A lysine on a loop of cyclic pyranopterin monophosphate synthase, from Cupriavidus pinatubonensis, is the landmark of this site. An 85-residue minibinder meets it at its charged tip, along its side chain and at its backbone.

The target sequence: MTQLTHFDTAGQAHMVDVGDKASTHRVAVATGTITMLPDTFALVRDGNAKKGDVLGIARVAAIMATKRTADLIPLCHPIGLTKVAVDFALDEAGSSITCTVRTETRGQTGVEMEALTGVQVALLTIYDMCKAVDRGMVMGNVKLLEKHGGKSGDWVSTPAG

The starting binder: MSEQEKTYYELLEYLQRNIDLLRRMIRSNKRRLEANGPGGDPELAAELQDAIEQNQEGLAGSLRLKRAVQAELDKQIVIDAAAAQ

Structure prediction before any mutation:
């Protein structure tokens, strides 16, 4: 009576998994910061850069980069992300912008590299669009904040301690 | 419609507004350059030409990004249609 292959109405094949190949919900959150001159910060905050709305374009670029991570990071496998969220926090006193990227999938591998790649491309996009007026911008503090799901379980950058 | 599909539609709408803004900036700067014309300020002319070139680079980038987002939306529509069974 064992059915080795099933097809749903969409034509997707279903195979019986053996061992540790279960598909699970996986989440990663990464962050990074770009620091700039106060005049550059005002241009970004106000959407007045000559090349367009910097943060809006950086958001789109970051989302697209998360989907292209396997093209950039040789040991990463292509992953079908189910959600990507990109947020910017502006710190006027420090003239800095913090990008946070959350990636989610249902699959067999984690999505940490996708989140980190999204952050890096967001910062690079801000740099590229503003470099004509501020070549001294500093990109830094790029790190993983959280990871959830998979065999290794949950991790948060502020661990017990 | 999935959250991923909704996201792509929002990005396309946003990109179109940014494209339209850049096109308006180019038109405005070209009019200003023309008005500065013969007998005008050469430093202003150089500034306006540089601004137009930067506007055009931004526009080209936004158009390329819009095409990329559209391609991903098209794929997501197929994925979502398959999942709706």
């Amino acid at each position: 009576m064992t059915q080795l292959t099933h097809f749903d109405t969409a034509g997707q094949a279903h195979m019986v998994d053996v061992g540790d190949k279960a598909s699970t919900h996986r989440v990663a959150v990464a962050t990074g910061t770009i620091t700039m001159l106060p005049d550059t910060f005002a241009l970004v905050r106000d959407g007045n850069a000559k090349k367009g709305d910097v943060l809006g374009i950086a958001r789109v670029a970051a989302i697209m980069a998360t989907k292209r991570t396997a093209d950039l990071i040789p040991l990463c496998h292509p992953i079908g992300l189910t959600k990507v969220a990109v947020d910017f926090a502006l710190d006027e006193a420090g003239s800095s912008i913090t990008c946070t990227v959350r990636t989610e999938t249902r699959g067999q591998t984690g999505v940490e590299m996708e989140a980190l790649t999204g952050v890096q491309v967001a910062l690079l996009t801000i740099y590229d669009m503003c470099k004509a007026v501020d070549r001294g911008m500093v990109m830094g503090n790029v790190k993983l904040l959280e990871k959830h799901g998979g065999k290794s379980g949950d991790w948060v950058s502020t661990p017990a301690g | 419609m999935s959250e991923q599909e909704k996201t792509y539609y929002e990005l396309l709408e946003y990109l179109q507004r940014n494209i339209d803004l850049l096109r308006r900036m180019i038109r405005s700067n070209k009019r200003r350059l023309e008005a500065n014309g013969p007998g005008g300020d050469p430093e202003l002319a150089a500034e306006l030409q540089d601004a137009i070139e930067q506007n055009q680079e931004g526009l080209a980038g936004s158009l390329r990004l819009k095409r990329a987002v559209q391609a991903e939306l098209d794929k997501q529509i197929v994925i979502d249609a398959a999942a709706a069974q």

That lysine is the target's Lys50. Beyond its loop runs a target helix bearing the nonpolar Val60, Ile63 and Met64, and the binder's first and second helices lie across both features. Each round tests a mutation on the best design so far, the incumbent. All structures here are models, and all outcomes are predictions drawn from them, with nothing measured.

Round 1 tries Glu72Tyr, which ranks far lower than the start. Glu72, on the second helix, rests against the target's Met64. With tyrosine there is no reliable model of the complex, so trouble fitting the ring is only a guess.

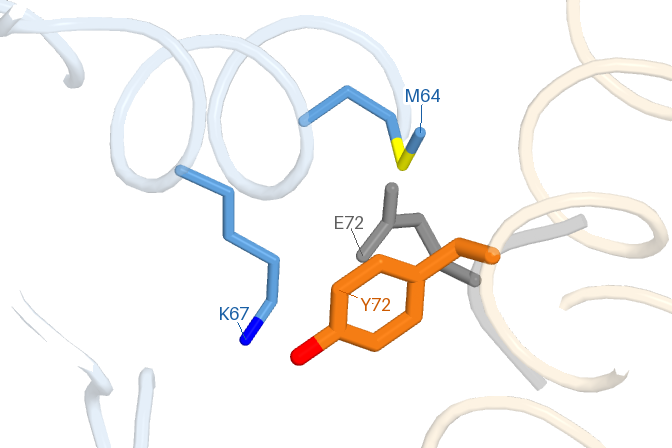
Glu72Tyr laid onto the earlier pose, with the old side chain gray, the new one orange, and target Met64 and Lys67 blue. Dashes in these pictures mark polar contacts in a single prediction; some don't hold up in repeat predictions, and the text doesn't count them.

In round 2, Asn18Lys is computed to be strongly unfavorable. From the first helix, Asn18 hydrogen-bonds to the backbone of the target's Asp53. The variant cannot be placed with confidence, but lysine may be too long to replace a short amide there.

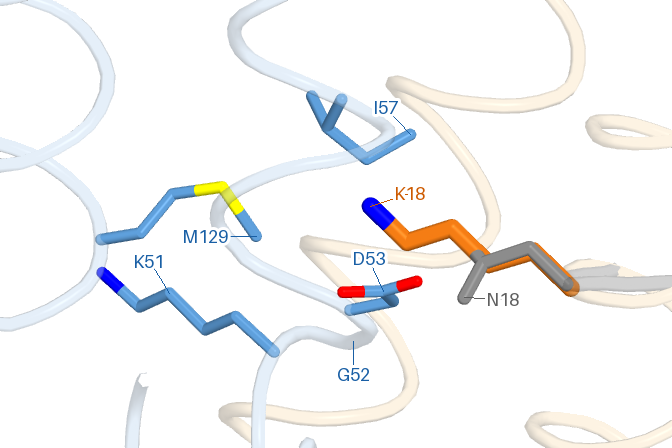
Asn18Lys overlaid on the earlier pose, near target Lys51, Gly52, Asp53 and Ile57.

Round 3 brings Glu3Phe, and the variant is expected to be a much weaker binder. Glu3, early in the first helix, has no consistent partner on the target, and the phenylalanine version has no dependable pose. The contacts leave this result unexplained.

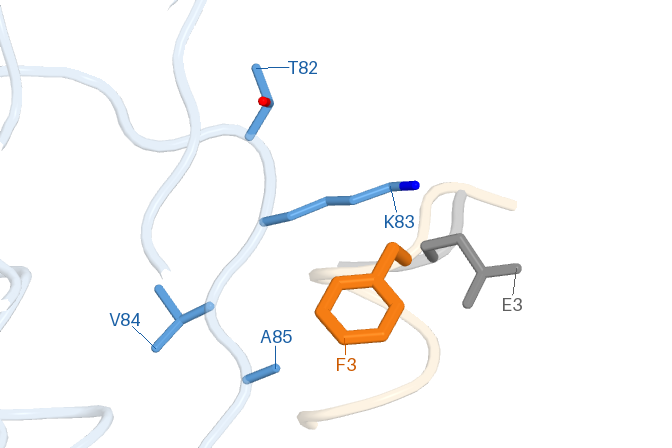
Glu3Phe on the earlier pose, beside target Thr82, Lys83, Val84 and Ala85.

Ala68Glu, in round 4, ranks far lower. The second helix's Ala68 just grazes the target's Met64. A larger, charged group may be hard to accommodate beside methionine, though the variant's placement is too uncertain to tell.

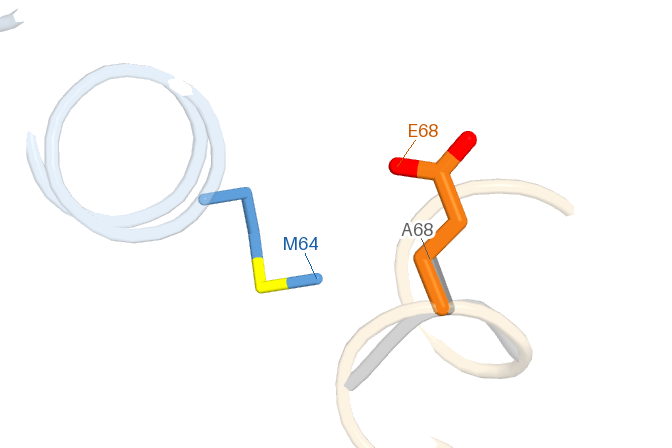
Ala68Glu superimposed on the earlier pose, next to target Met64.

Round 5 tests Ser62Glu, computed to be highly unfavorable. Ser62, also on the second helix, brushes the target's Ile57. No trustworthy pose emerges, but this could be another case of a charge crowding a nonpolar neighbor.

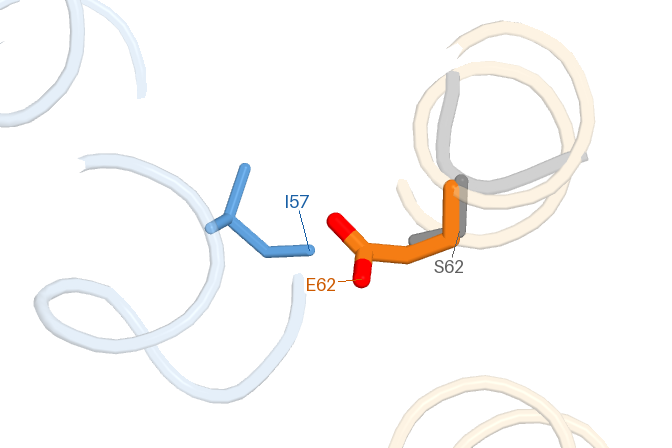
Ser62Glu laid onto the earlier pose, with target Ile57.

With Leu65Met in round 6, the ranking hardly moves. Leucine reaches from the second helix to the target's Val60, while the flexible methionine also meets Ile57 and Ala61. The wider contact brings no predicted advantage, so leucine stays.

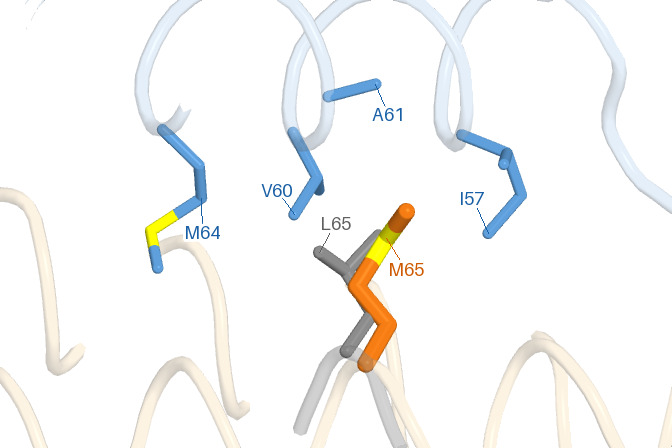
Leu65Met among target Ile57, Val60, Ala61 and Met64.

Round 7, Glu57Ile, is expected to give a far weaker binder. The second helix's Glu57 forms a salt bridge with the target's Lys51, which isoleucine cannot do. Losing that charge pair is a plausible cause, although the variant has no convincing pose to inspect.

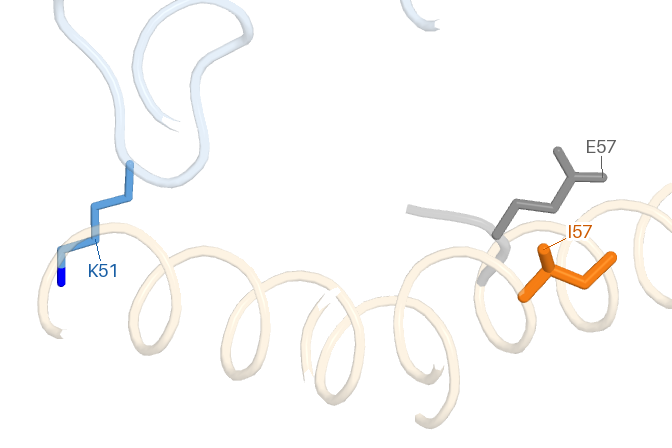
Glu57Ile beside target Lys51.

Round 8 makes Tyr14Thr, which ranks far higher and becomes the incumbent. On the first helix, tyrosine hydrogen-bonds to the target's Asp53 and lies against Gly56. Threonine gives up the hydrogen bond, keeps Gly56 and touches Val60. Since glycine has no side chain, a compact partner may let the helices settle together more comfortably, outweighing the lost bond.

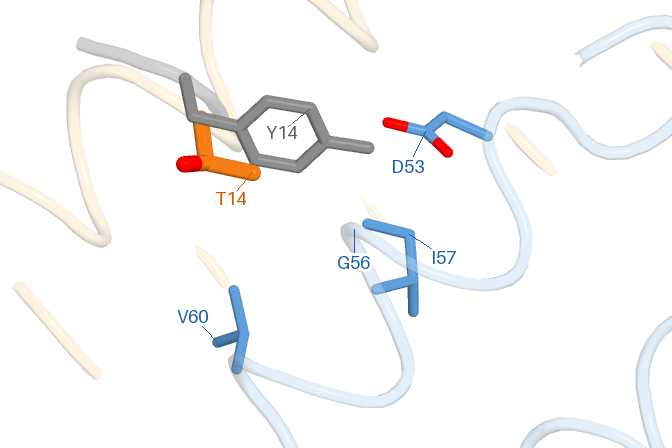
Tyr14Thr with target Asp53, Gly56, Ile57 and Val60.

In round 9, Met25Arg is computed to be favorable and is carried forward with Thr14. Methionine, late in the first helix, leans on the target's Lys50. Arginine instead hydrogen-bonds to the backbone of the target's Gly47 and Ala49. Loops often leave carbonyl oxygens exposed, which probably suits arginine's long reach and hydrogen-donating tip.

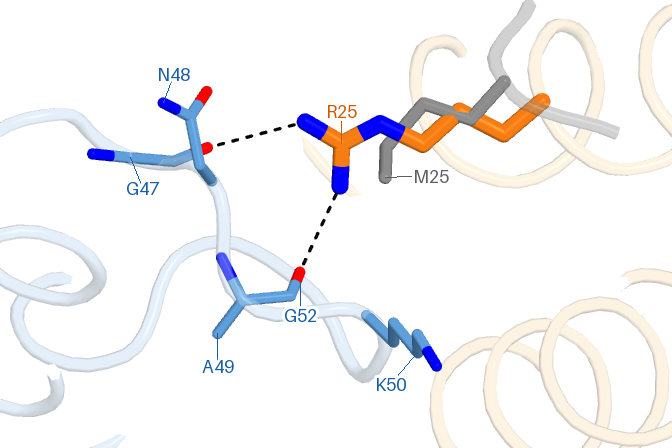
Met25Arg alongside target Gly47, Asn48, Ala49 and Lys50.

Glu3Asp, round 10, ranks about level with the new incumbent. Either acid only skims the target's Thr82, so shortening the side chain seems to alter little at the interface. Glu3 remains.

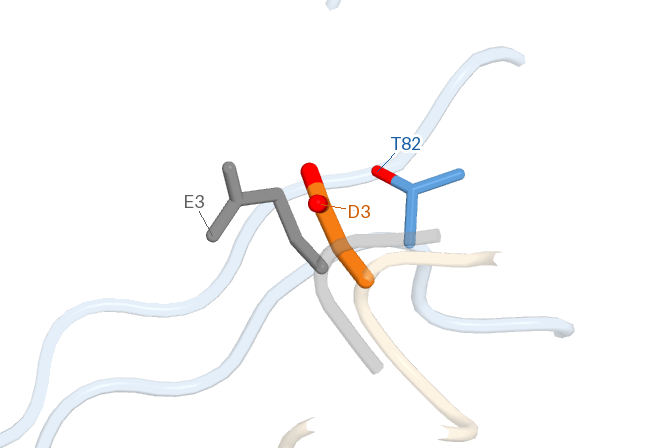
Glu3Asp near target Thr82.

Round 11 introduces Leu11Asp, computed to be roughly neutral. Leu11, on the first helix, sits against the target's Val60 and Ile63. Aspartate retains only Val60, while elsewhere the binder's Glu72 gains a salt bridge to the target's Arg68. That gain might offset putting a charge on a nonpolar patch. The mutation is not kept.

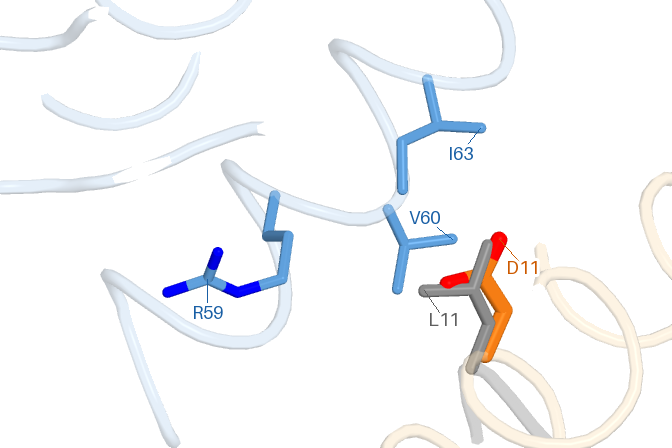
Leu11Asp facing target Arg59, Val60 and Ile63.

Leu11Ile follows in round 12 and ranks lower than the incumbent. Both isomers touch the target's Val60 and Ile63, so the contacts do not explain the difference. Isoleucine branches closer to the backbone, a shape that may fit this helical position less well.

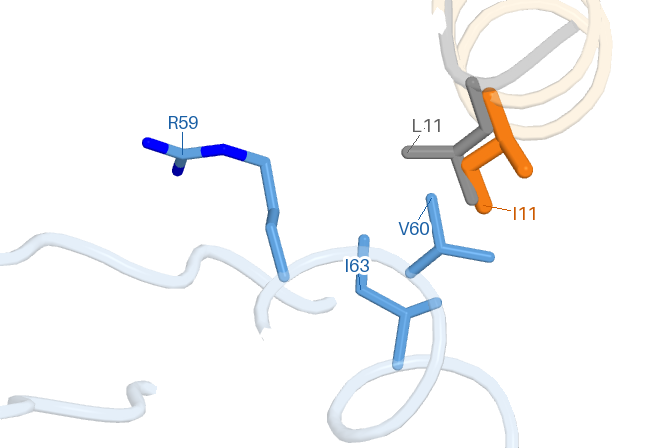
Leu11Ile with target Arg59, Val60 and Ile63.

Round 13 tries Gln4Met, and the result is expected to be a stronger binder. Near the start of the first helix, glutamine hydrogen-bonds to the target's Lys67 and the backbone of Leu81, and touches Thr82. Methionine trades those bonds for packing along the target's Leu81, Thr82, Lys83 and Val84. A flexible nonpolar chain apparently suits this stretch, where loop becomes strand. Met4 joins the incumbent.

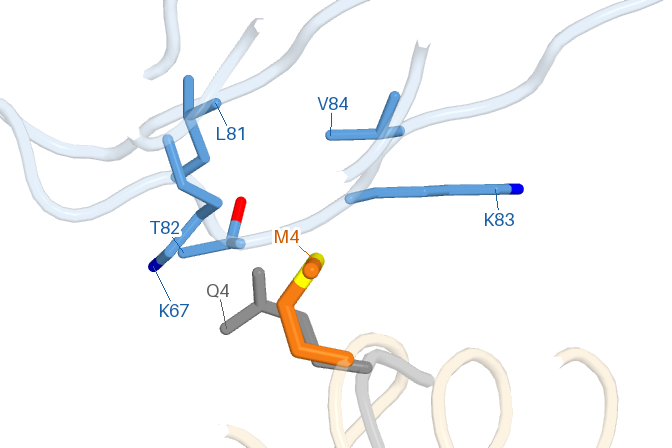
Gln4Met beside target Lys67 and Leu81 through Val84.

Val69Trp, in round 14, is computed to be very unfavorable. Valine on the second helix contacts the target's Met64; tryptophan reaches Lys67 as well, and the binder's Tyr8 gains a hydrogen bond to that lysine. However, the binder's Leu65 shifts from the target's Val60 to Met64, and the binder's Glu72 loses Met64. The bulky ring seems to disturb its neighbors' packing.

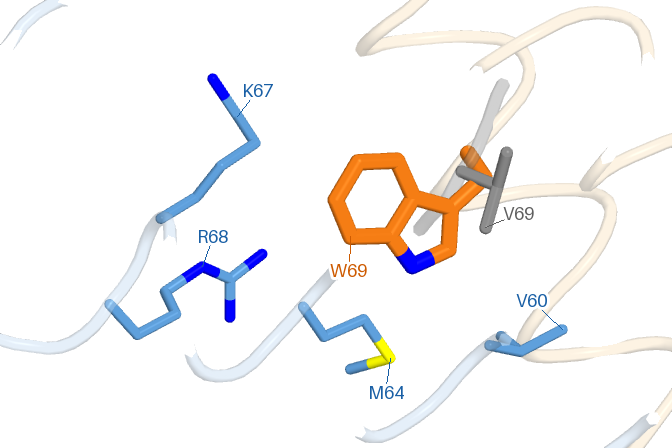
Val69Trp among target Val60, Met64, Lys67 and Arg68.

Round 15 tests Thr7Tyr, which ranks much lower. Threonine on the first helix rests on the target's Ile63. Tyrosine keeps that contact, packs against the target's Val84 and hydrogen-bonds to its backbone, but the salt bridge between binder Glu10 and target Arg59 disappears. Making room for the ring may cost more than its new contacts return.

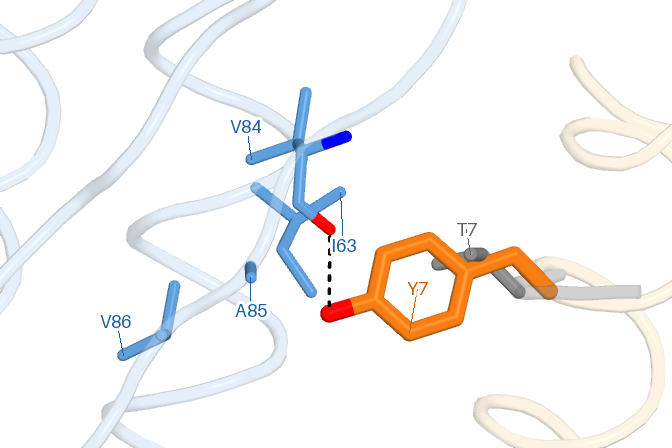
Thr7Tyr near target Ile63, Val84, Ala85 and Val86.

In round 16, Leu11Met leaves the ranking essentially unchanged. Methionine preserves leucine's contacts with the target's Val60 and Ile63 and extends to Met64. As at binder position 65, the extra reach earns no clear predicted benefit, and leucine stays.

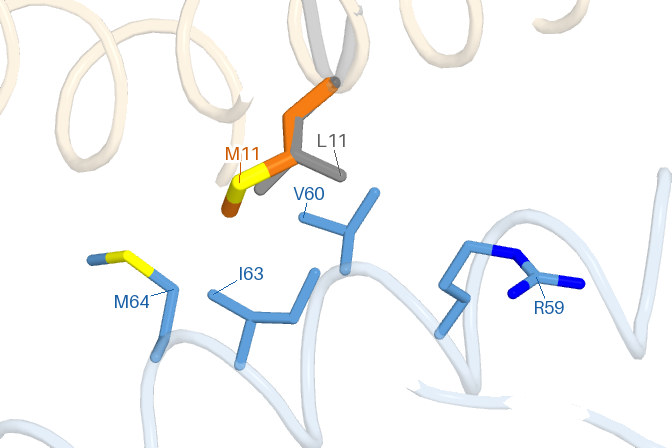
Leu11Met facing target Arg59, Val60, Ile63 and Met64.

The best design overall carries Gln4Met, Tyr14Thr and Met25Arg. It ranks far higher than the start, and its interface is predicted with confidence.

Its sequence: MSEMEKTYYELLETLQRNIDLLRRRIRSNKRRLEANGPGGDPELAAELQDAIEQNQEGLAGSLRLKRAVQAELDKQIVIDAAAAQ

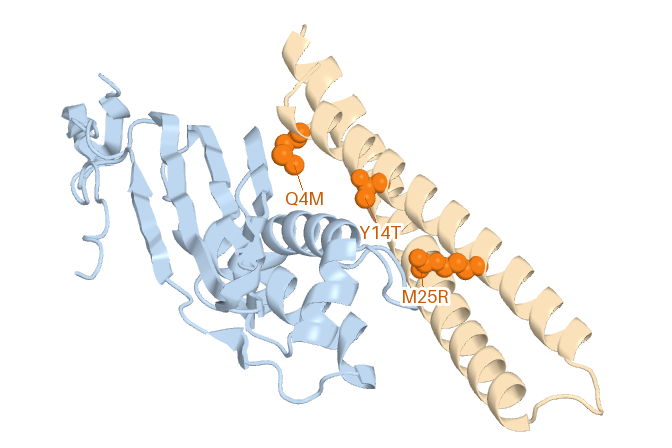
The whole final complex, with the target pale blue, the binder pale orange and the side chains that differ from the start as orange spheres.

At the target's lysine loop, the predictions favor matched charges and hydrogen bonds to backbone. The binder's Asp50 and Glu57 pair with target Lys50 and Lys51, while its Asn18, Arg25 and Asn55 hold the loop's main chain. Along the target helix, they favor a compact threonine at binder position 14 opposite Gly56, with the binder's medium-sized Leu11, Leu15, Leu65 and Val69 covering target Val60, Ile63 and Met64, and its Glu10 pairing with Arg59. Position 11 tolerates methionine and even aspartate, but fares worse with isoleucine. At the target strand, methionine is preferred to glutamine in binder position 4.

The changes the predictions argue against in the binder are the aromatic rings tried at 3, 7, 69 and 72, glutamate in place of the small residues at 62 and 68, lysine at 18, and trading the acid at 57 for isoleucine. On this target, a new contact is best judged alongside whatever it displaces.